Client: The target is a UspA domain-containing protein from Deinococcus.

Target sequence: MLKTVLVPVDDDPCSEHCVQYAFDLARLLGSQVVILHVATCADGLDRGKTILERLGHGGRFPARMLLIQHPSVPEAVLKVIEKHKADLLLLGRCAGDAFTVREGIREKLLEQSPIPVQVVPIQMKTRPSYLDRFQTGV

Starting nanobody sequence: DVQLVESGGGVVQPGGSLRLSCVASGYTVSSLWMGWYRQAPGKEREKVAHIWPDGYISYADSAKGRFTISRDESKNTVYLQMNSLRPEDTAAYYCRAYVFPEPSLYWGQGTLVTVSS

Modelled complex:
């Protein structure tokens, strides 16, 4: 059933966590891992290549690496799901996940994915305190 | 059990410079995925810069050419050199560490940067 696990990545270490989780899961299930980076413009292609080289070569087992250029990250992910017959989409959830990928991208993928989505959490041991102080909820 | 302590924030005029420091304890900074993030009140937290254990560095577009992340292993410290500061750089700046293999995120308490005339 779960033959292909899709992992969209960026340069955040949550992506490293998601990739490691994907390999652990794929080893248990006998699944293939596809690691995807979406460059939203041509300027991002070199950065995307570097991201994929560093994330994909840390593991013992090769994953399929996919770099595509597309102005919309959620549309690109959905197209890859269809083209590569992905069975599971893994998305990271880190503190501040809304900054580069934008919180809206995760929400759109959760809403529109034709396949199961698993959010891969990371434990937050401490949290930033200045905004709590400004909000007087200390 | 990583502890991160930021310092170096303050009030500067536009065009000015600041150097932020993040002193880590519990782990060697070269074994951690370290980064700087910032957040203004009422806004989303955003990446500023990352440094990976192998030395790979990534910047947000807003920081490229103006900010430099670096680390000093002898002081177990990660720095953010901020040049050509603008009012939109006003924010609380946070150091973040990602620990592996038991994946965890650690945040510092933050240091405030205000850029105003």
């Amino acid at each position: 059933m779960l033959k292909t696990v899709l992992v969209p990545v960026d340069d955040d270490p949550c992506s490293e966590h998601c990739v490691q989780y994907a390999f652990d899961l794929a080893r248990l299930l006998g699944s293939q891992v596809v690691i995807l980076h979406v460059a939203t413009c041509a300027d991002g292609l070199d950065r995307g290549k570097t991201i994929l080289e560093r994330l994909g070569h840390g593991g013992r087992f090769p994953a399929r690496m996919l770099l595509i250029q597309h102005p919309s990250v959620p549309e690109a992910v959905l197209k890859v799901i269809e083209k590569h017959k992905a069975d599971l989409l893994l998305l990271g959830r880190c503190a501040g996940d809304a900054f580069t990928v934008r919180e809206g991208i995760r929400e759109k993928l959760l809403e529109q994915s034709p396949i199961p989505v698993q959010v891969v959490p990371i434990q937050m041991k401490t949290r930033p305190s200045y905004l709590d102080r400004f909000q007087t909820g200390v | 059990d990583v502890q991160l302590v930021e310092s170096g924030g303050g009030v500067v005029q536009p065009g000015g410079s600041l150097r932020l420091s993040c002193v880590a304890s519990g782990y060697t900074v070269s074994s951690l995925w370290m980064g700087w993030y910032r957040q203004a009140p009422g806004k989303e937290r955003e990446k500023v810069a990352h440094i990976w254990p192998d030395g790979y560095i990534s910047y947000a577009d807003s920081a490229k050419g103006r900010f430099t992340i670096s680390r000093d292993e002898s002081k177990n410290t990660v720095y953010l050199q901020m040049n050509s500061l603008r009012p939109e750089d006003t924010a609380a700046y946070y150091c973040r560490a990602y620990v592996f293999p038991e994946p965890s995120l650690y945040w510092g308490q933050g240091t405030l940067v205000t850029v105003s005339s």

Consultant: All the structures and binding outcomes here are computational predictions, and none has been measured.

Client: Numbering each chain sequentially, what does P to F at position 103 of the binder do?

Consultant: It is predicted to diminish binding. The proline, in CDR3, rests against the target's H17 and I122. With phenylalanine, the binder cannot be placed reliably, so there are no new contacts to explain the result. The starting design remains the parent sequence.

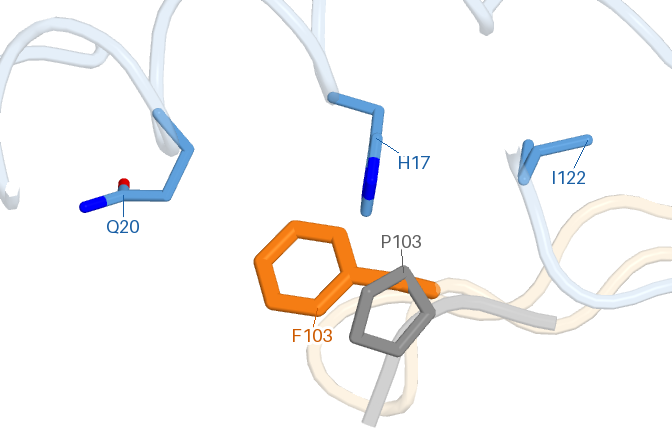
P to F at position 103, with the old side chain gray, the new one orange, and target residues H17, Q20 and I122 blue. In every panel, a dashed line is a polar contact in that particular model; some don't hold up in repeat predictions, and the text doesn't count them.

Client: What about Y to W at position 98, also in CDR3?

Consultant: The predicted effect is neutral. Tyrosine lies against the target's P13, H17 and I122, and tryptophan keeps those contacts while reaching C14. The bigger ring touches more of the target to no evident benefit, so it is not kept.

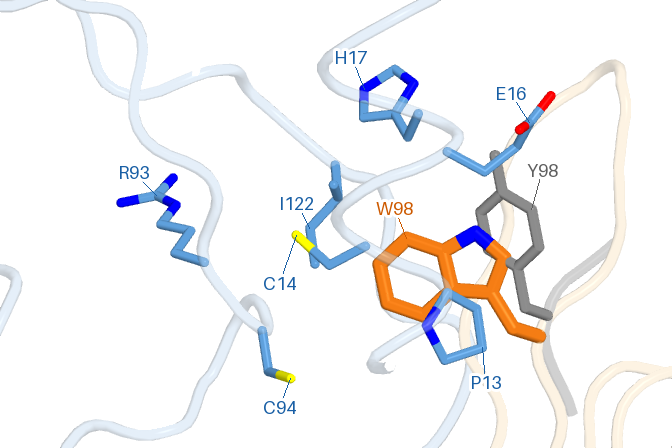
Y to W at position 98, near target residues P13, C14, H17 and I122.

Client: Suppose a mutant combines W to F at position 33, Y to V at position 98, E to T at position 102 and P to F at position 103.

Consultant: It comes out far ahead in the prediction and becomes the parent sequence. The binder's F103 covers the target's P13, E16 and Q20 as well as the H17 and I122 that proline touched. In CDR1, F33 keeps target P13 but gives up E16, while in CDR3, V98 keeps P13 and leaves H17 and I122. Position 102 has no stable contact before or after.

Since F103 alone is unfavorable, the smaller valine may be making room for its ring, but no single replacement can take the credit here.

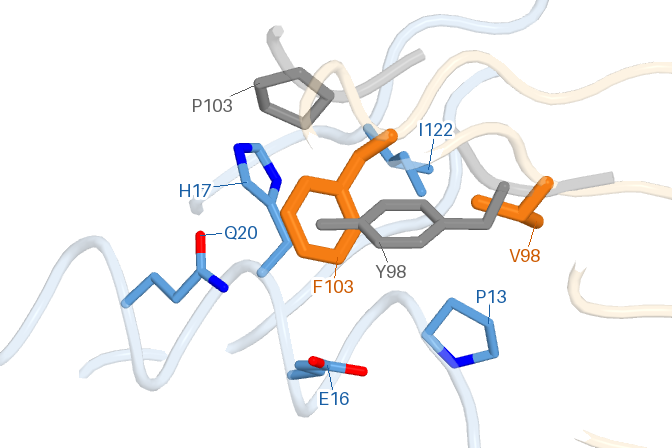
P to F at position 103 and Y to V at position 98, with target residues P13, E16, H17, Q20 and I122.

Client: How does L to Y at position 105 fare?

Consultant: It comes out about level in the prediction. This CDR3 leucine touches the target's I122 and M124, and its backbone pairs with Q123 and K125. Tyrosine preserves all that and adds hydrogen bonds to the target backbone at C14 and T126. However, the binder's F103 loses I122, which may offset the gains. Leucine stays.

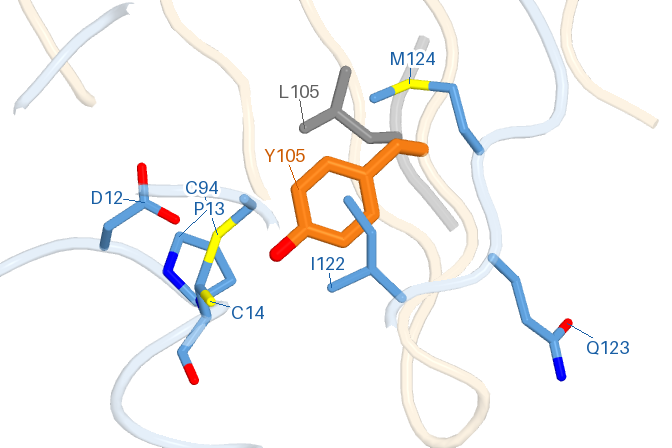
L to Y at position 105, beside target residues C14, I122, Q123 and M124.

Client: And Y to R at position 56, in CDR2?

Consultant: The predicted effect is negative. Tyrosine leans on the target's T50 and R54. Arginine loses T50 and puts a positive charge beside target R54, whose salt bridge to the binder's D54 disappears. Repulsion between like charges is a plausible cause.

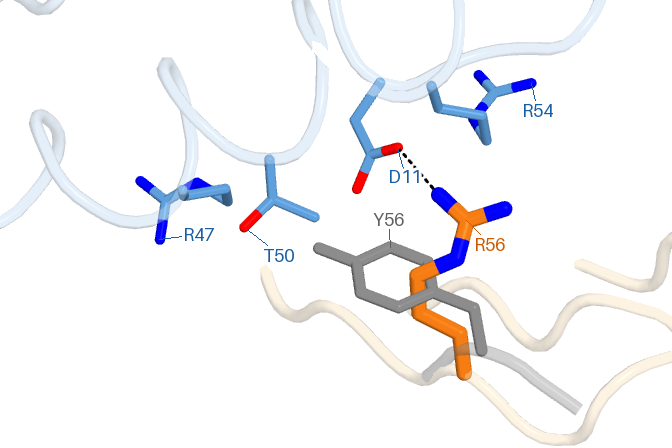
Y to R at position 56, with target residues T50 and R54.

Client: What happens with F to K at position 33?

Consultant: That mutant falls far behind in the prediction. Phenylalanine sits against the target's P13, as the original tryptophan does, whereas lysine gives no dependable model of the complex. An aromatic face probably suits the nonpolar proline ring much better than a flexible, charged chain.

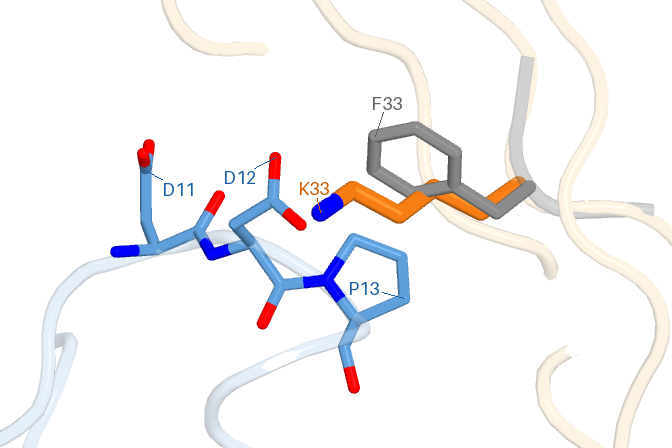
F to K at position 33, overlaid on the parent's pose near target residues D11, D12 and P13.

Client: What does Y to H at position 106 do?

Consultant: It is predicted to diminish binding sharply. This CDR3 tyrosine lies along the target's K125, but so does histidine, so the contacts do not explain the drop. The larger tyrosine ring may simply cover the hydrocarbon part of the lysine better.

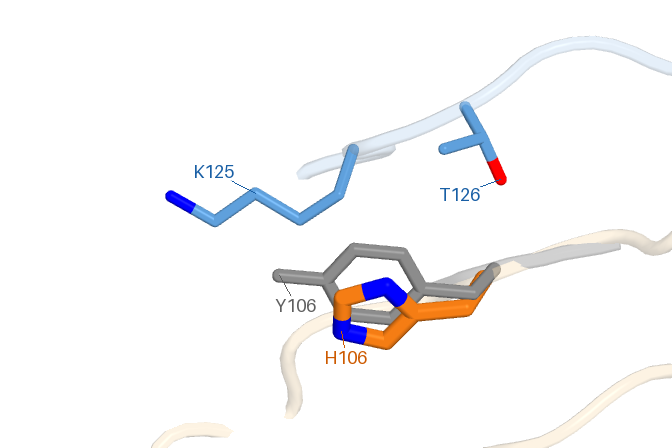
Y to H at position 106, next to target residues K125 and T126.

Client: How about D to S at position 54?

Consultant: It comes out behind in the prediction. The binder's D54, in CDR2, forms a salt bridge with the target's R54. Serine makes no lasting contact, and the binder's Y56 also loses touch with that arginine. The negative charge may both attract R54 and hold it against the tyrosine.

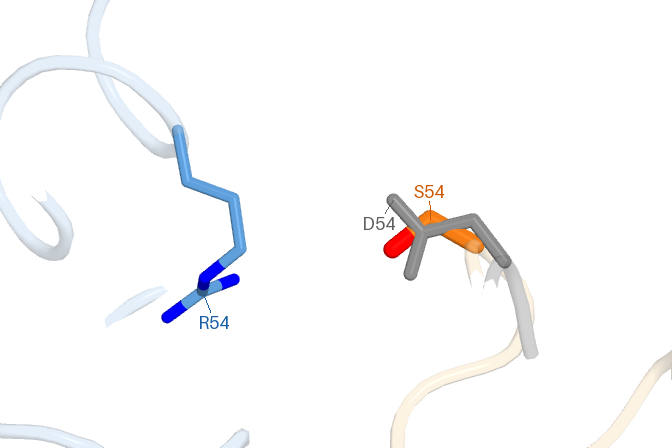
D to S at position 54 of the binder, with the target's R54.

Client: And W to N at position 52, in the same loop?

Consultant: The predicted effect is strongly negative. Tryptophan spans the target's D11, D12 and P13, and with asparagine no trustworthy binding arrangement emerges. A small polar side chain presumably cannot replace the broad surface of that ring.

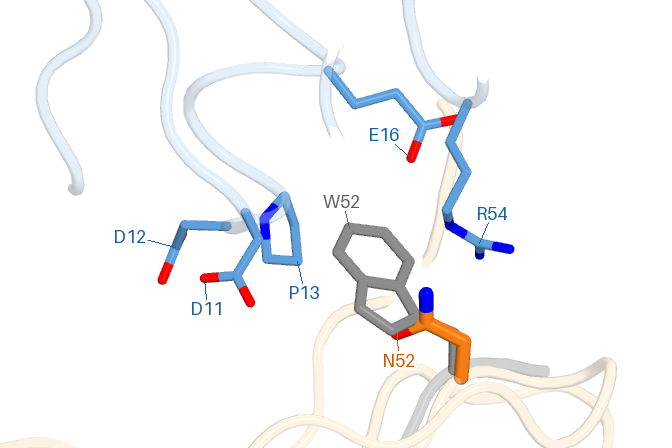
W to N at position 52, overlaid on the parent's pose near target residues D11, D12 and P13.

Client: What if F to P at position 103 restores the original residue?

Consultant: The mutant comes out far behind in the prediction. Proline touches only the target's H17, giving up P13, E16, Q20 and I122. This isolates F103 as important in the parent sequence, although it is unfavorable in the starting design. Its value evidently depends on one or more of the replacements that accompany it.

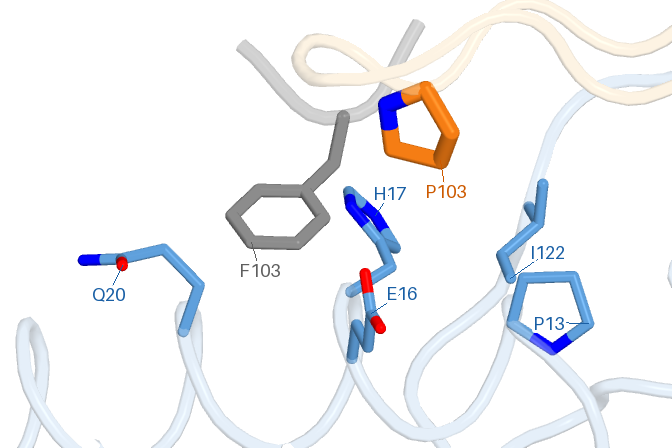
F to P at position 103, with target residues P13, E16, H17, Q20 and I122.

Client: Take Y to F at position 56, S to G at position 104, L to F at position 105 and Y to W at position 106 together. What follows?

Consultant: The combination is predicted to diminish binding greatly. The binder's F56 and W106 keep their predecessors' contacts, but G104 only grazes the target's Q123 and K125. F105 spreads onto target C94, A95 and D97 while losing the backbone hydrogen bonds to Q123 and K125, and the binder shifts on the target. That lost pairing may matter, though the blame cannot be assigned to one replacement. None is carried forward.

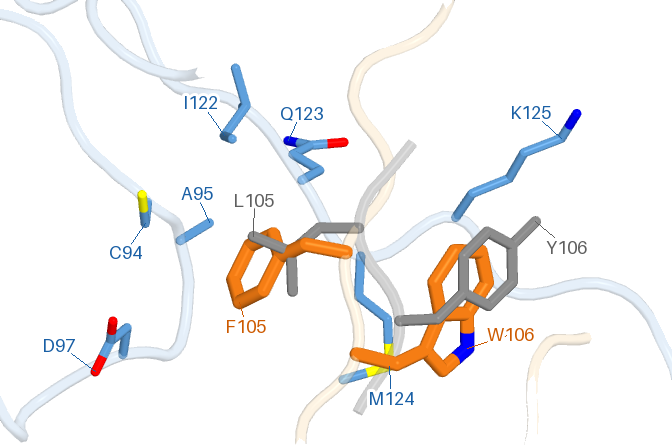
L to F at position 105 and Y to W at position 106, near target residues C94, A95, D97, Q123 and K125.

Client: What does S to G at position 104 do alone?

Consultant: Its predicted effect is negative. Serine rests against the target's K125, while glycine only brushes Q123 and K125. Removing the side chain costs contact and may loosen CDR3. The loss is smaller than in the combined mutant, suggesting that the other replacements there also contribute.

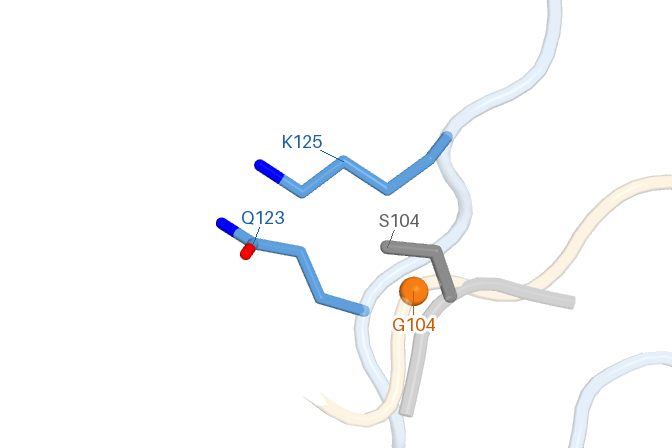
S to G at position 104, beside target residues Q123 and K125.

Client: How about L to E at position 105?

Consultant: It is predicted to boost binding, and this mutant becomes the parent sequence. Glutamate gives up the target's M124 but keeps I122 and the backbone pairing with Q123 and K125, which now extends to T126. The binder's F103 also gains a backbone hydrogen bond to Q123. Fuller pairing between the chains may be the reason, although the T126 bond alone seems insufficient, since tyrosine makes it too.

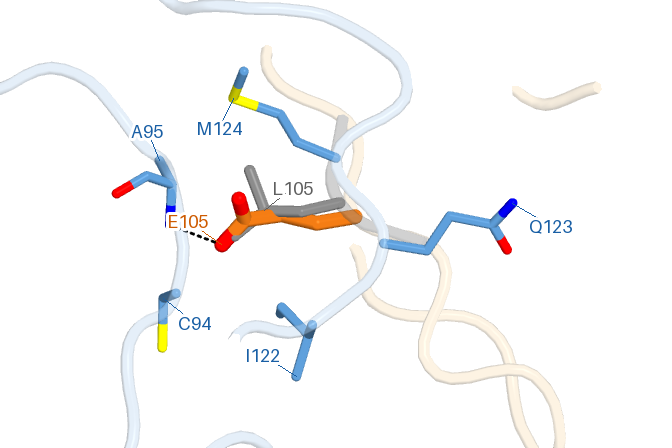
L to E at position 105, with target residues A95, I122, Q123 and M124.

Client: What is the result of S to N at position 31?

Consultant: Predicted binding is essentially unchanged. Neither residue at this CDR1 position makes a persistent contact with the target, which probably explains the indifference. The parent sequence keeps serine.

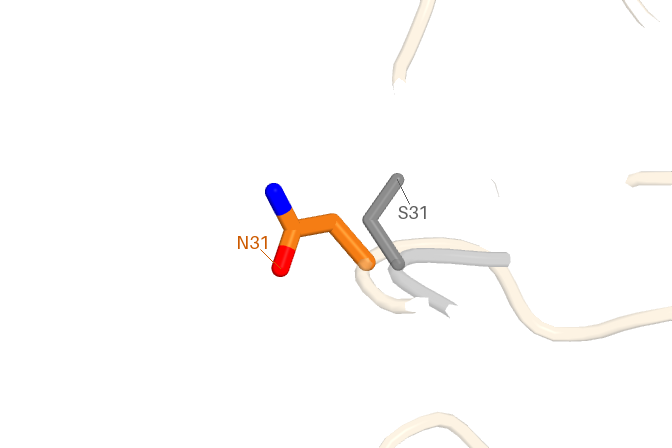
S to N at position 31, with no target residue close enough to be drawn.

Client: And E to D at position 105?

Consultant: That comes out behind in the prediction. Aspartate touches the target's M124 instead of I122 and retains the backbone bond to Q123, but loses those to K125 and T126. The charge is the same, so glutamate's extra length or its greater tolerance for an extended backbone likely matters.

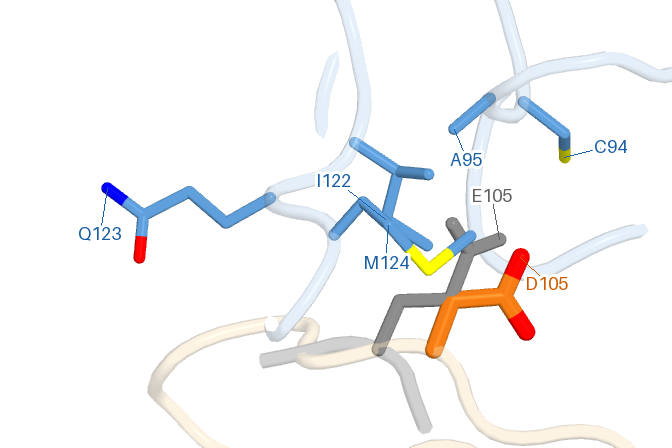
E to D at position 105, near target residues I122, Q123 and M124.

Client: How does T to H at position 102 compare?

Consultant: The two are roughly even in the prediction. This CDR3 threonine only skims the target's Q123, and histidine finds no regular partner, so little seems to be at stake. Threonine is retained.

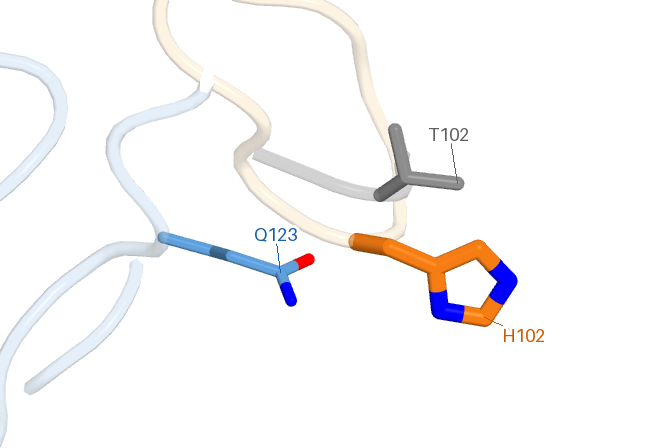
T to H at position 102, with target residue Q123.

Client: What about Y to R at position 106?

Consultant: The predicted effect is large and negative. Tyrosine lies against the target's K125, while the arginine mutant cannot be positioned with any certainty. Repulsion from the lysine could contribute, but histidine also does badly, which points to a need for something tyrosine's ring provides.

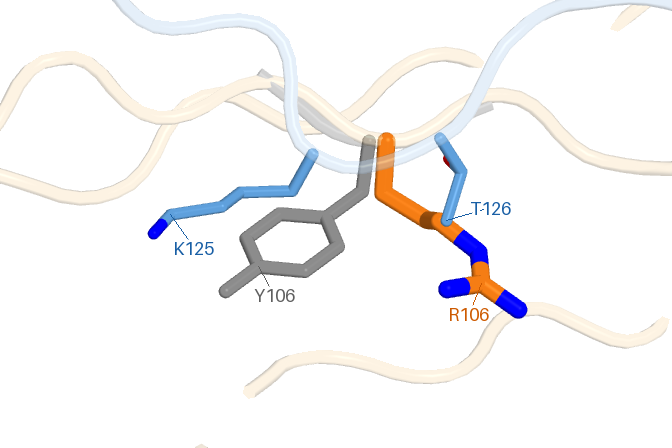
Y to R at position 106, overlaid on the parent's pose beside target residues K125 and T126.

Client: What happens with S to G at position 58?

Consultant: It comes out ahead in the prediction and becomes the parent sequence. This CDR2 serine hydrogen-bonds to the target's D11, which glycine hardly contacts, but the neighbors rearrange. The binder's H50 now bonds to the side chain of D11 instead of its backbone. The framework's K47 bonds to that backbone and moves its salt bridge from D11 to target D12. Removing the serine may give this polar network room to settle more favorably.

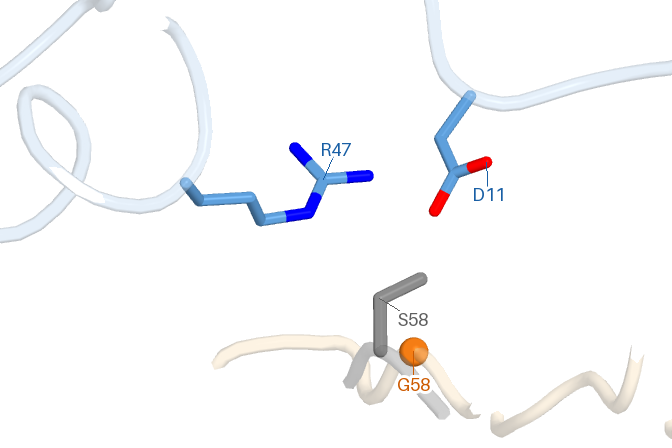
S to G at position 58, with target residues D11 and R47.

Client: Which design is best overall?

Consultant: This latest parent sequence, which comes out far ahead of the start in the prediction and has a confidently modelled interface. It carries F33, G58, V98, T102, F103 and E105.

Final sequence: DVQLVESGGGVVQPGGSLRLSCVASGYTVSSLFMGWYRQAPGKEREKVAHIWPDGYIGYADSAKGRFTISRDESKNTVYLQMNSLRPEDTAAYYCRAVVFPTFSEYWGQGTLVTVSS

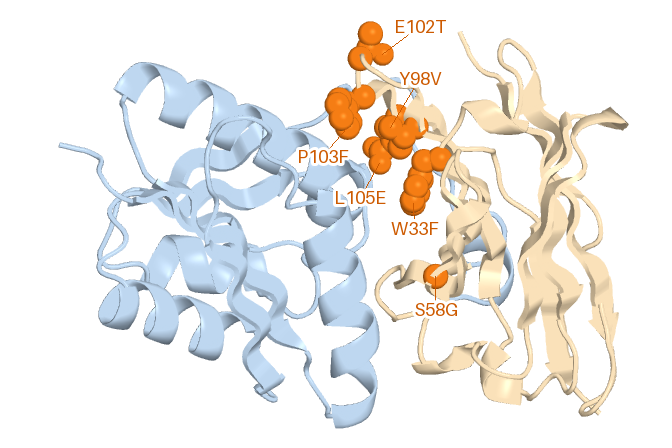
The whole final complex, with the target pale blue, the binder pale orange and the side chains that differ from the start as orange spheres.

Client: So what does this target want from a binder?

Consultant: The predictions favor aromatic rings around the target's P13: the binder's F33, W52 and F103, with F103 also covering E16, H17, Q20 and I122. That phenylalanine is favored in the company of F33, V98 and T102, possibly because it needs a small neighbor at position 98.

They also favor matched charges. The target's D11 and D12 meet the binder's K47, H50 and R96, with glycine preferred over serine at nearby position 58. The target's R54 pairs with an acidic binder residue at position 54 and the ring of Y56.

Along the target's Q123 to T126, the predictions favor backbone pairing with CDR3, with serine at position 104, glutamate at 105 and tyrosine at 106. The framework's Y94, W107 and Q109 extend the modelled interface along target T126 to Y130, though no mutant tests them.

The replacements to avoid, by these predictions, are positive side chains at binder positions 33, 56 and 106, asparagine at 52, serine at 54, a return to proline at 103, glycine at 104, aspartate at 105 and histidine at 106. Larger rings at 98 and 105 bring no expected gain, and positions 31 and 102 appear to matter little.